The target was a DUF1064 domain-containing protein.

Target sequence: MKRSKYGNVPTIGADGVRFASKAEAKRDAELLLLGRANKIHGIQRQPKFDLRVNGRLICRYVGDWSYRDGPAREHNSPLVVEDCKGVQTPAFKIKWALAKALYPAIEWRLTAAGGGYRVAA

Starting nanobody, numbered sequentially along the chain: QVQLQESGGGLVQAGGSLRLSCAASGTISRFFYIGWYRQAPGKERELVAGIFIGGSTDYADSVKSRFTISRDNAKNTVYLQMNSLKPEDTAVYYCAADSLRVSGKRYWGQGTQVTVSS

Co-folded model of the target and the binder:
Amino acid sequence: MKRSKYGNVPTIGADGVRFASKAEAKRDAELLLLGRANKIHGIQRQPKFDLRVNGRLICRYVGDWSYRDGPAREHNSPLVVEDCKGVQTPAFKIKWALAKALYPAIEWRLTAAGGGYRVAA
Amino acid sequence: QVQLQESGGGLVQAGGSLRLSCAASGTISRFFYIGWYRQAPGKERELVAGIFIGGSTDYADSVKSRFTISRDNAKNTVYLQMNSLKPEDTAVYYCAADSLRVSGKRYWGQGTQVTVSS
């Protein structure tokens, strides 16, 4: 049975919860394993960021995961926000750039299919 | 330098309420995140609740719906309202603030004891 070229399985549950594509499901499992190995901690799914300029809400960005990059006992670990994005729409690129500008101390990471990631401009 | 001063801890009976305050010695707009952590004897320090400079909040599952974090920018203070307290909420509570500019740079308060008796 042939799937879409990108391997996406976009499934919405009966309650409206967005399911990850195959790449997102694989990355989620990898992050859980890293958490069990005490390499990262504080994993949260679908973190939401209100992107405000001068108090005014411009837009909301929802990432795929956030976590602290370090073992659980290390309380000064940097915060990582990760998105597993196959297609970068113009709206996504604007939101990503705004989020990086507003939160420069957060480490913003894009994870490509196959578990790699790259920093987007 | 940055100092964070916690207050509002104490002894309370189960089912009671407390409000913790974290006052910063300077403007809290220099932090992207201010959070409350707690540590019970023999346990690791854990996140309780936090608030981003943009207003988004997060909570540990164990305190959702019972605790509320808020901030008052004019007073450079972050509050943790703790309702329906349980004996397992007994811990030293710490305020922490993450630098807006430097990844991984975090400032800590000295801690305030919360004791919930049954």

Nothing was measured in a laboratory: all structures were computed, and each effect was judged from the predicted interface.

The first mutant combined Phe52 to Leu with Gly54 to Asn, both in CDR2, and was predicted to impair binding severely. In the starting design, Phe52 rested against the target's Phe49 and Leu79, while Gly54 only grazed target Asp50, Arg52 and Tyr103. The mutant could not be placed reliably on the target, so there were no new contacts to interpret. Leucine lacks the aromatic ring, and asparagine adds a side chain where there may have been little room, but either could have been responsible. The starting design remained the incumbent, the best so far and the parent of the next mutant.

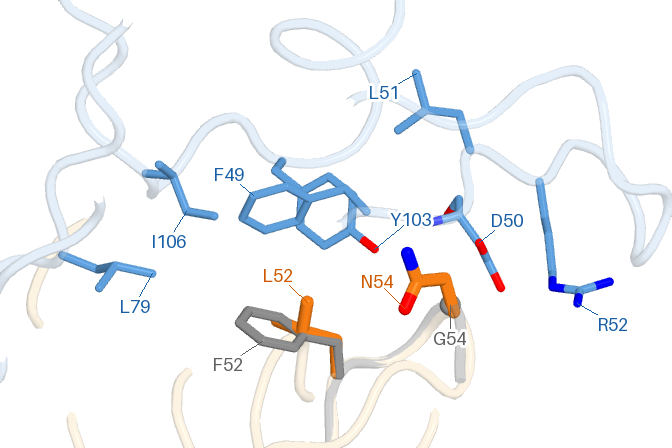
Phe52 to Leu and Gly54 to Asn, overlaid on the earlier pose near target Phe49, Asp50, Leu79 and Tyr103, with old side chains gray, new ones orange and target residues blue. Only one of the repeated predictions is pictured each time, with dashes for its possible hydrogen bonds; the text goes by what most predictions agree on, which may be fewer bonds.

Asp58 to Asn, also in CDR2, was expected to enhance affinity. The aspartate had made only marginal contact with target Gln44, whereas the asparagine settled against it. The two side chains are almost the same size, which suggests that a neutral amide suited the neighboring glutamine better than a charged carboxylate did. This mutant became the incumbent.

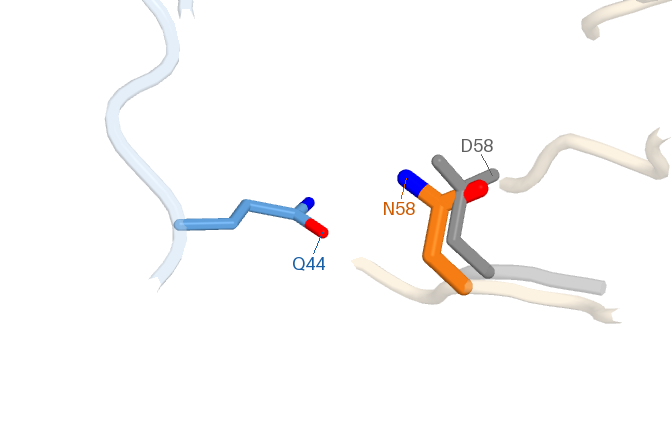
Asp58 to Asn beside target Gln44.

Ser56 to Thr, in the same loop, underperformed the incumbent in silico. Serine formed a hydrogen bond to the backbone of target Lys48. Threonine kept that bond and added close contact with the same residue, so the contacts did not explain the decline. Its branched side chain may have fitted awkwardly so near the target's main chain. Ser56 was retained.

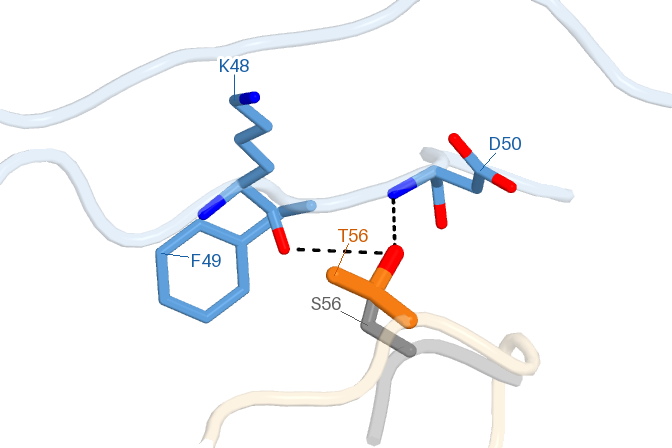
Ser56 to Thr near target Lys48, Phe49 and Asp50.

Asn58 to Lys, together with Asp98 to Glu in CDR3, was predicted to destabilize the complex greatly. Asn58 had lain against target Gln44, and Asp98 had formed a salt bridge with target Arg68. No dependable arrangement emerged for the mutant. Glutamate keeps the negative charge but holds it farther from the backbone, while lysine replaces a compact amide with a long cation. Either might have spoiled the fit, and neither was kept.

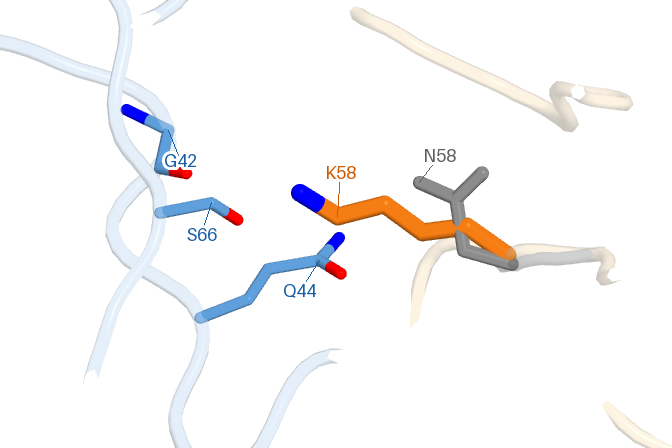
Asn58 to Lys, overlaid on the earlier pose near target Gly42, Gln44 and Ser66.

Two CDR3 substitutions, Leu100 to Tyr and Ser103 to Lys, were together predicted to improve binding. Both old residues had hydrogen-bonded to the backbone of target Ala105, Leu100 through its own main chain. Tyr100 instead bonded to the backbone of target Leu102 and leaned on Pro104. Lys103 gave up the serine's hydrogen bond but stayed against Ala105 and reached target Glu107. Elsewhere, the binder's Asn58 gained a hydrogen bond to target Gln44.

Aromatic rings often sit well on prolines, and a lysine is a plausible neighbor for a glutamate, although no salt bridge was seen here. The credit belonged to the pair, and both substitutions entered the incumbent.

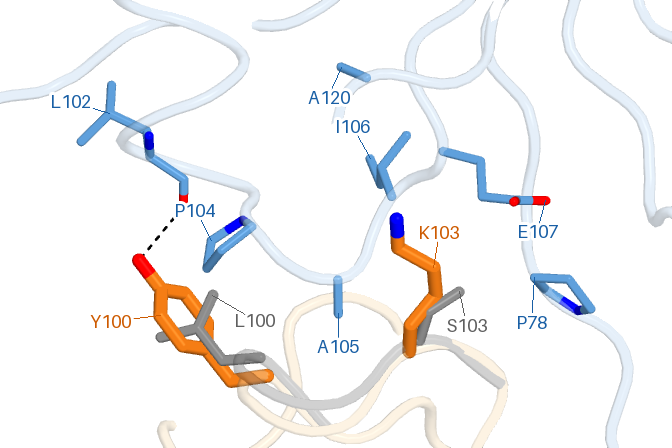
Leu100 to Tyr and Ser103 to Lys near target Leu102, Pro104, Ala105 and Glu107.

The CDR2 mutant carrying Phe52 to Val and Ile53 to Gln outperformed the incumbent in silico. Where Phe52 had contacted target Phe49 and Leu79, the smaller valine met Pro47 and Phe49. Ile53 had rested on target Tyr103. Glutamine preserved that contact, extended it to Phe49 and Asp50, and hydrogen-bonded to the Asp50 backbone.

The effects spread beyond these positions. The binder's Tyr33, in CDR1, came to lie against target Arg68 and Leu79, and its framework residue Tyr37 bonded to target His41. Meanwhile, binder Gly54 lost backbone hydrogen bonds to target Arg52 and Tyr103, and binder Ser56 lost its bond to the Asp50 backbone. The nanobody seemed to have reseated itself, with Tyr33 taking over at Leu79. A ring at position 52 was thus dispensable, at least alongside Gln53. Both substitutions were carried forward.

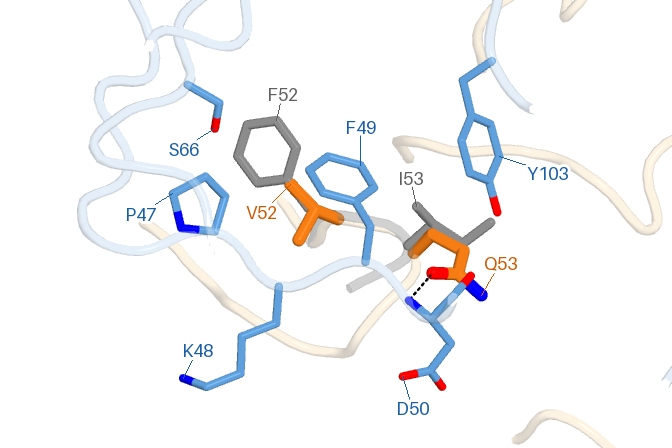
Phe52 to Val and Ile53 to Gln near target Pro47, Phe49, Asp50 and Tyr103, with the old binder overlaid on the new pose.

Val102 to Asn, in CDR3, was expected to reduce affinity. Valine had merely brushed target Ala105, and asparagine made no lasting contact. Although binder Tyr100 gained contact with target Tyr103, the binder's Val52, Gln53 and Lys103 came away from target Pro47, Phe49 and Glu107, respectively. Valine may therefore have mattered by shaping the loop more than by touching the target, and it stayed.

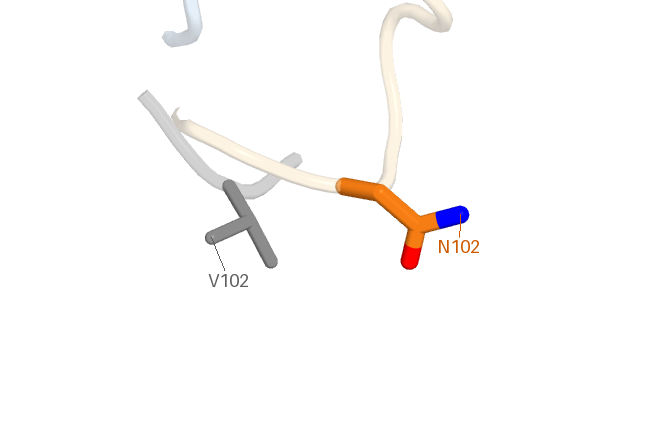
Val102 to Asn, with no target residue close enough to be drawn.

Gly54 to Asn with Lys103 to Ser was predicted to destabilize the complex severely. In the incumbent, the Gly54 main chain was hydrogen-bonded to the backbone of target Lys48 and to Arg60, while Lys103 lay along target Ala105 and Glu107. The mutant yielded no trustworthy model of the complex. Serine at 103 had been compatible with the starting interface, and Asn54 had now twice accompanied an unreliable pose. That cast suspicion on losing the glycine without proving the case. The incumbent was unchanged.

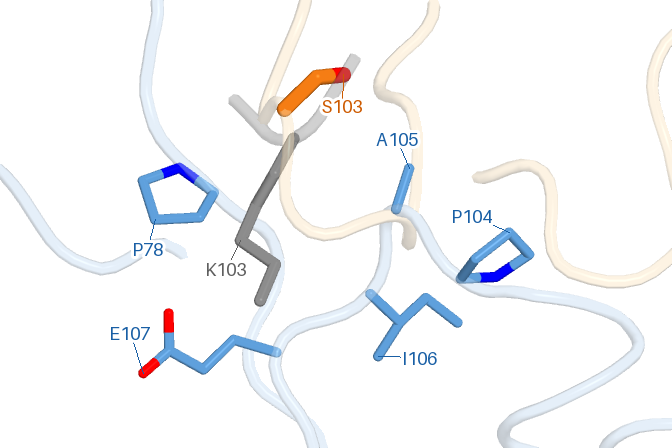
Lys103 to Ser, overlaid on the earlier pose near target Pro104, Ala105 and Glu107.

Tyr33 to Phe, paired with Arg106 to Lys in CDR3, underperformed by a wide margin in silico. Phe33 kept the tyrosine's contact with target Arg68 but not with Leu79. Arg106 had lain against target Arg68 and Asn76, with a backbone hydrogen bond to the latter. Lys106 lost those interactions and bonded to the backbone of target His75, while still holding a positive charge near Arg68.

The binder's Phe32 also separated from target Leu79, Tyr103 and Ala105. New contacts from binder Asp98 to target Arg68, and from binder Tyr100 to target Phe49 and Leu79, evidently did not compensate. These substitutions looked conservative, yet together they rearranged the hydrophobic part of the interface. Both were discarded.

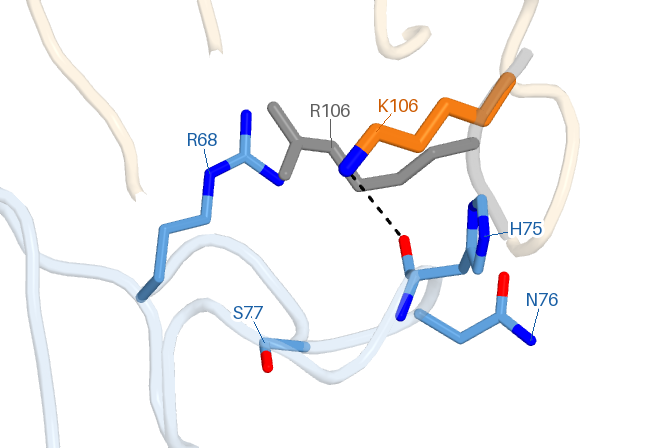
Arg106 to Lys near target Arg68, His75, Asn76 and Ser77.

A large drop in affinity was expected for Phe32 to Trp, in CDR1, combined with Ser56 to Tyr. Phe32 had nestled among target Leu79, Tyr103, Ala105 and Ile106, and tryptophan missed Tyr103. Ser56 had sat against target Gln44 and Pro47 while bonding to the backbones of Gln46 and Lys48. Tyr56 traded those bonds for one to target Ser66 and rested on Pro47 and Phe49.

Nearby, binder Val52 left target Pro47. Binder Gln53 lost its contact with Phe49 and its bond to Asp50, gaining a backbone bond to target Tyr103 instead. The extra bulk probably displaced CDR2, though the share of each substitution was unknown. Neither was adopted.

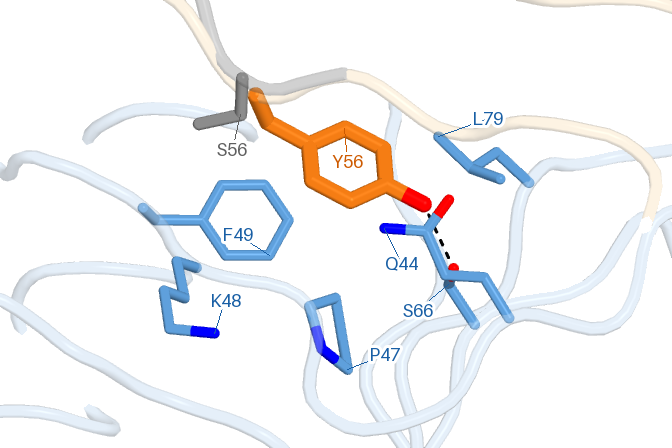
Ser56 to Tyr near target Gln44, Pro47, Lys48, Phe49 and Ser66, with the old binder overlaid on the new pose.

Val102 to Met with Gly104 to Thr, both in CDR3, was predicted to impair binding. Methionine, like asparagine before it, lost the valine's light touch on target Ala105. Gly104 had made a main-chain hydrogen bond with the backbone of target Ser77, whereas threonine only skimmed Asn76. Binder Lys103 again parted from target Glu107. A side chain at 104 may have obstructed the close approach of the backbones, but the change at 102 could also have contributed. The incumbent stood.

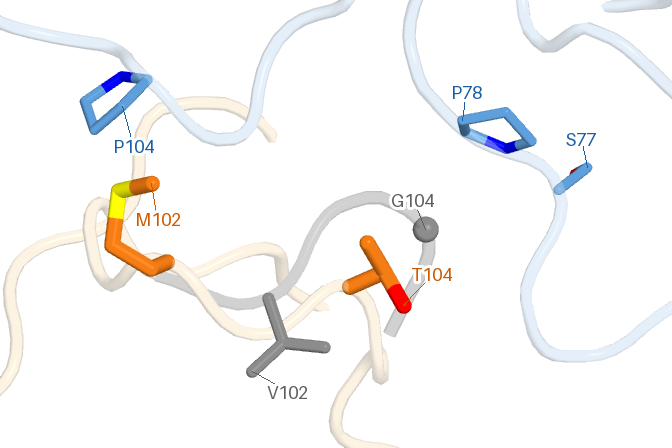
Val102 to Met and Gly104 to Thr near target Ser77, Pro78 and Pro104.

The mutant with Phe32 to His and Gly54 to Pro was predicted to destabilize the complex substantially. The smaller, more polar histidine still met target Tyr103, Ala105 and Ile106, but not Leu79. Pro54 lost the glycine's bonds to target Lys48 and Arg60 and made no persistent contact. Proline has no backbone NH and restricts the main chain, which could explain why binder Val52 also left target Pro47 and binder Ser56 left Gln44 and Pro47. Both original residues were kept.

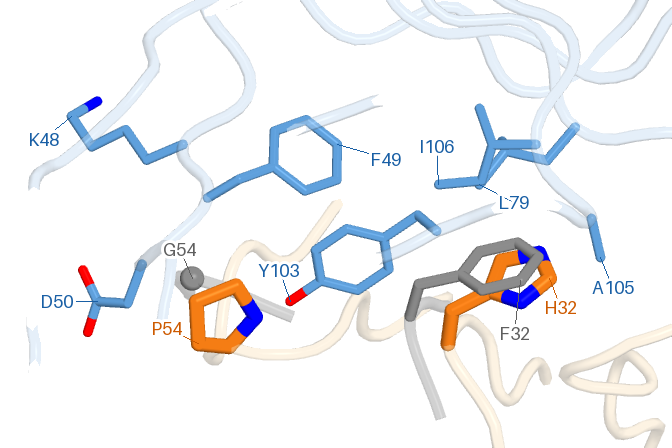
Phe32 to His and Gly54 to Pro near target Lys48, Asp50, Leu79, Tyr103 and Ile106.

Asp98 to Arg, on its own, was expected to reduce affinity sharply. The aspartate had formed the salt bridge to target Arg68, and with arginine the nanobody's position became uncertain. The reversal removed a favorable charge pair and probably introduced repulsion, with binder Arg106 already nearby. Given the earlier result for the mutant containing Glu98, length as well as charge may have mattered. Asp98 remained.

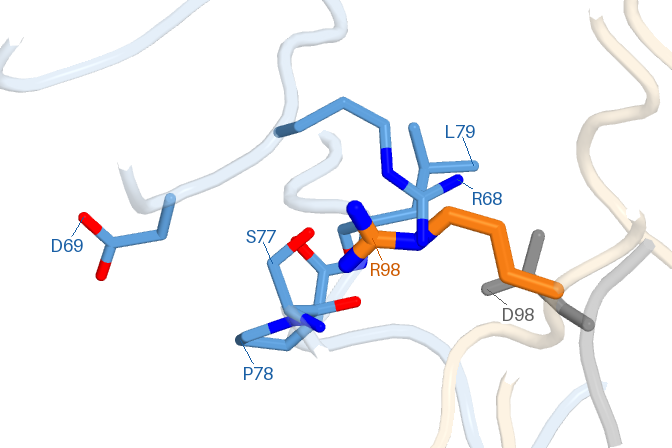
Asp98 to Arg, overlaid on the earlier pose near target Arg68, Asp69 and Leu79.

Lys103 to Tyr was predicted to impair binding greatly. The ring kept contact with target Ala105 but exchanged Glu107 for Pro78. In the same loop, binder Gly104 and Arg106 lost their backbone hydrogen bonds to target Ser77 and Asn76. Binder Tyr100 gained contact with target Tyr103, and binder Trp108 a hydrogen bond to target His75, apparently without making up the loss. A rigid ring seemed to shift CDR3 in a way that the flexible lysine did not. Lysine was retained.

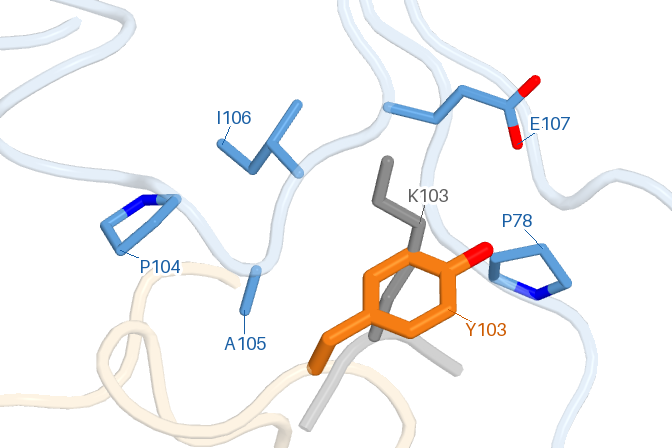
Lys103 to Tyr near target Pro78, Ala105 and Glu107.

Phe32 to Tyr with Gly104 to His fell far behind the incumbent in silico. Tyr32 touched the same target residues as phenylalanine had: Leu79, Tyr103, Ala105 and Ile106. His104 rested on target Pro78 but lacked the glycine's backbone bond to Ser77, as Thr104 had. That loss was the visible difference, although burying a hydroxyl at position 32 could also have been costly. The mutant was set aside.

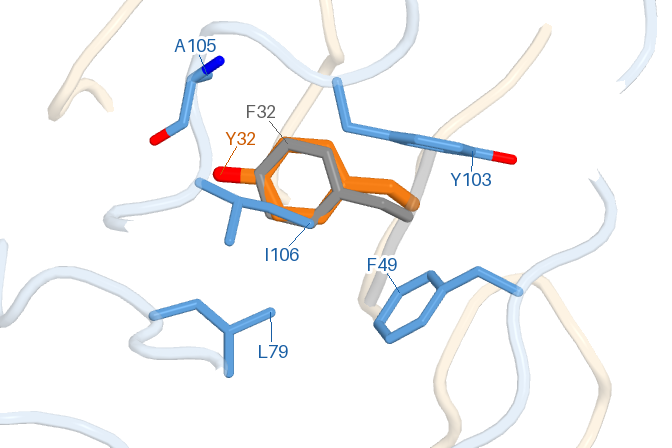
Phe32 to Tyr near target Phe49, Leu79, Tyr103, Ala105 and Ile106.

Tyr33 to Arg with Lys103 to Ser was expected to reduce affinity drastically. The incumbent used Tyr33 against target Arg68 and Leu79, and Lys103 against target Ala105 and Glu107. The mutant found no credible placement. Arginine at 33 would bring a positive charge toward both another arginine and a hydrophobic leucine, a plausible cause, but the serine's part could not be separated from it. Neither substitution was kept.

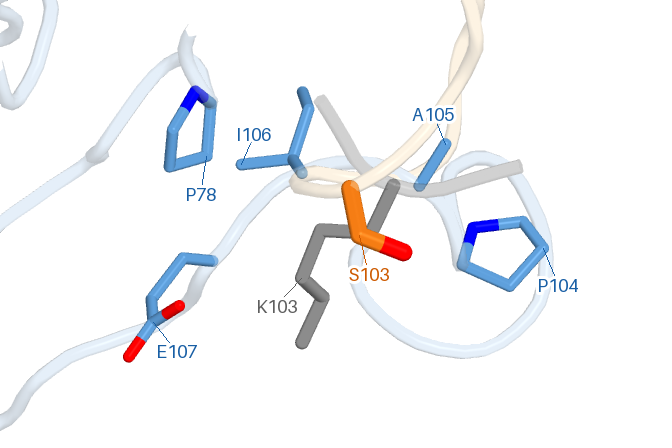
Lys103 to Ser, overlaid on the earlier pose near target Pro78, Ala105 and Glu107.

The best design overall therefore carried Phe52 to Val, Ile53 to Gln, Asp58 to Asn, Leu100 to Tyr and Ser103 to Lys. It far outperformed the starting nanobody in silico, and its interface was predicted with confidence.

Final sequence: QVQLQESGGGLVQAGGSLRLSCAASGTISRFFYIGWYRQAPGKERELVAGIVQGGSTNYADSVKSRFTISRDNAKNTVYLQMNSLKPEDTAVYYCAADSYRVKGKRYWGQGTQVTVSS

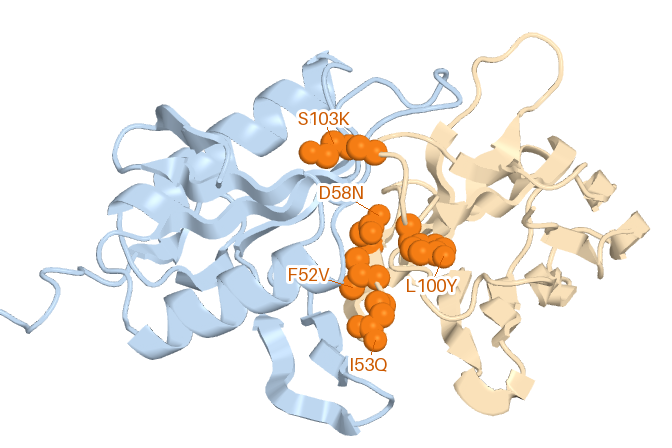
The whole final complex, with the target pale blue, the binder pale orange and side chains that differ from the start as orange spheres.

The predictions favored a binder that covered the target's hydrophobic patch and ran close to its exposed backbone. In CDR1, Phe32 filled the site formed by target Leu79, Tyr103, Ala105 and Ile106, while Tyr33 spanned Leu79 and Arg68. In CDR2, a compact Val52 lay against target Pro47 and Phe49, Gln53 reached the Asp50 backbone, and the neutral Asn58 met Gln44. The small Gly54 and Ser56 hydrogen-bonded to the target's main chain around Lys48.

In CDR3, the predictions favored a short acid at 98 opposite target Arg68, valine at 102, a flexible lysine at 103 reaching Glu107, and glycine at 104 beside Ser77. Binder Arg106 lay against target Arg68 and Asn76 despite the like charge, whereas Tyr100 was not among the principal contacts of the final interface. The framework contributed too, with Tyr37 and Leu47 at target His41, Glu44 in a salt bridge with Arg73, and Arg45 and Trp108 at His75.

Single substitutions argued against a positive charge at binder position 98, a tyrosine ring at 103, threonine at 56 and asparagine at 102. On the less direct evidence of paired substitutions, the predictions also favored leaving Phe32, Tyr33 and Arg106 alone, avoiding bulk at 56, and keeping the glycines at 54 and 104, where the two backbones met.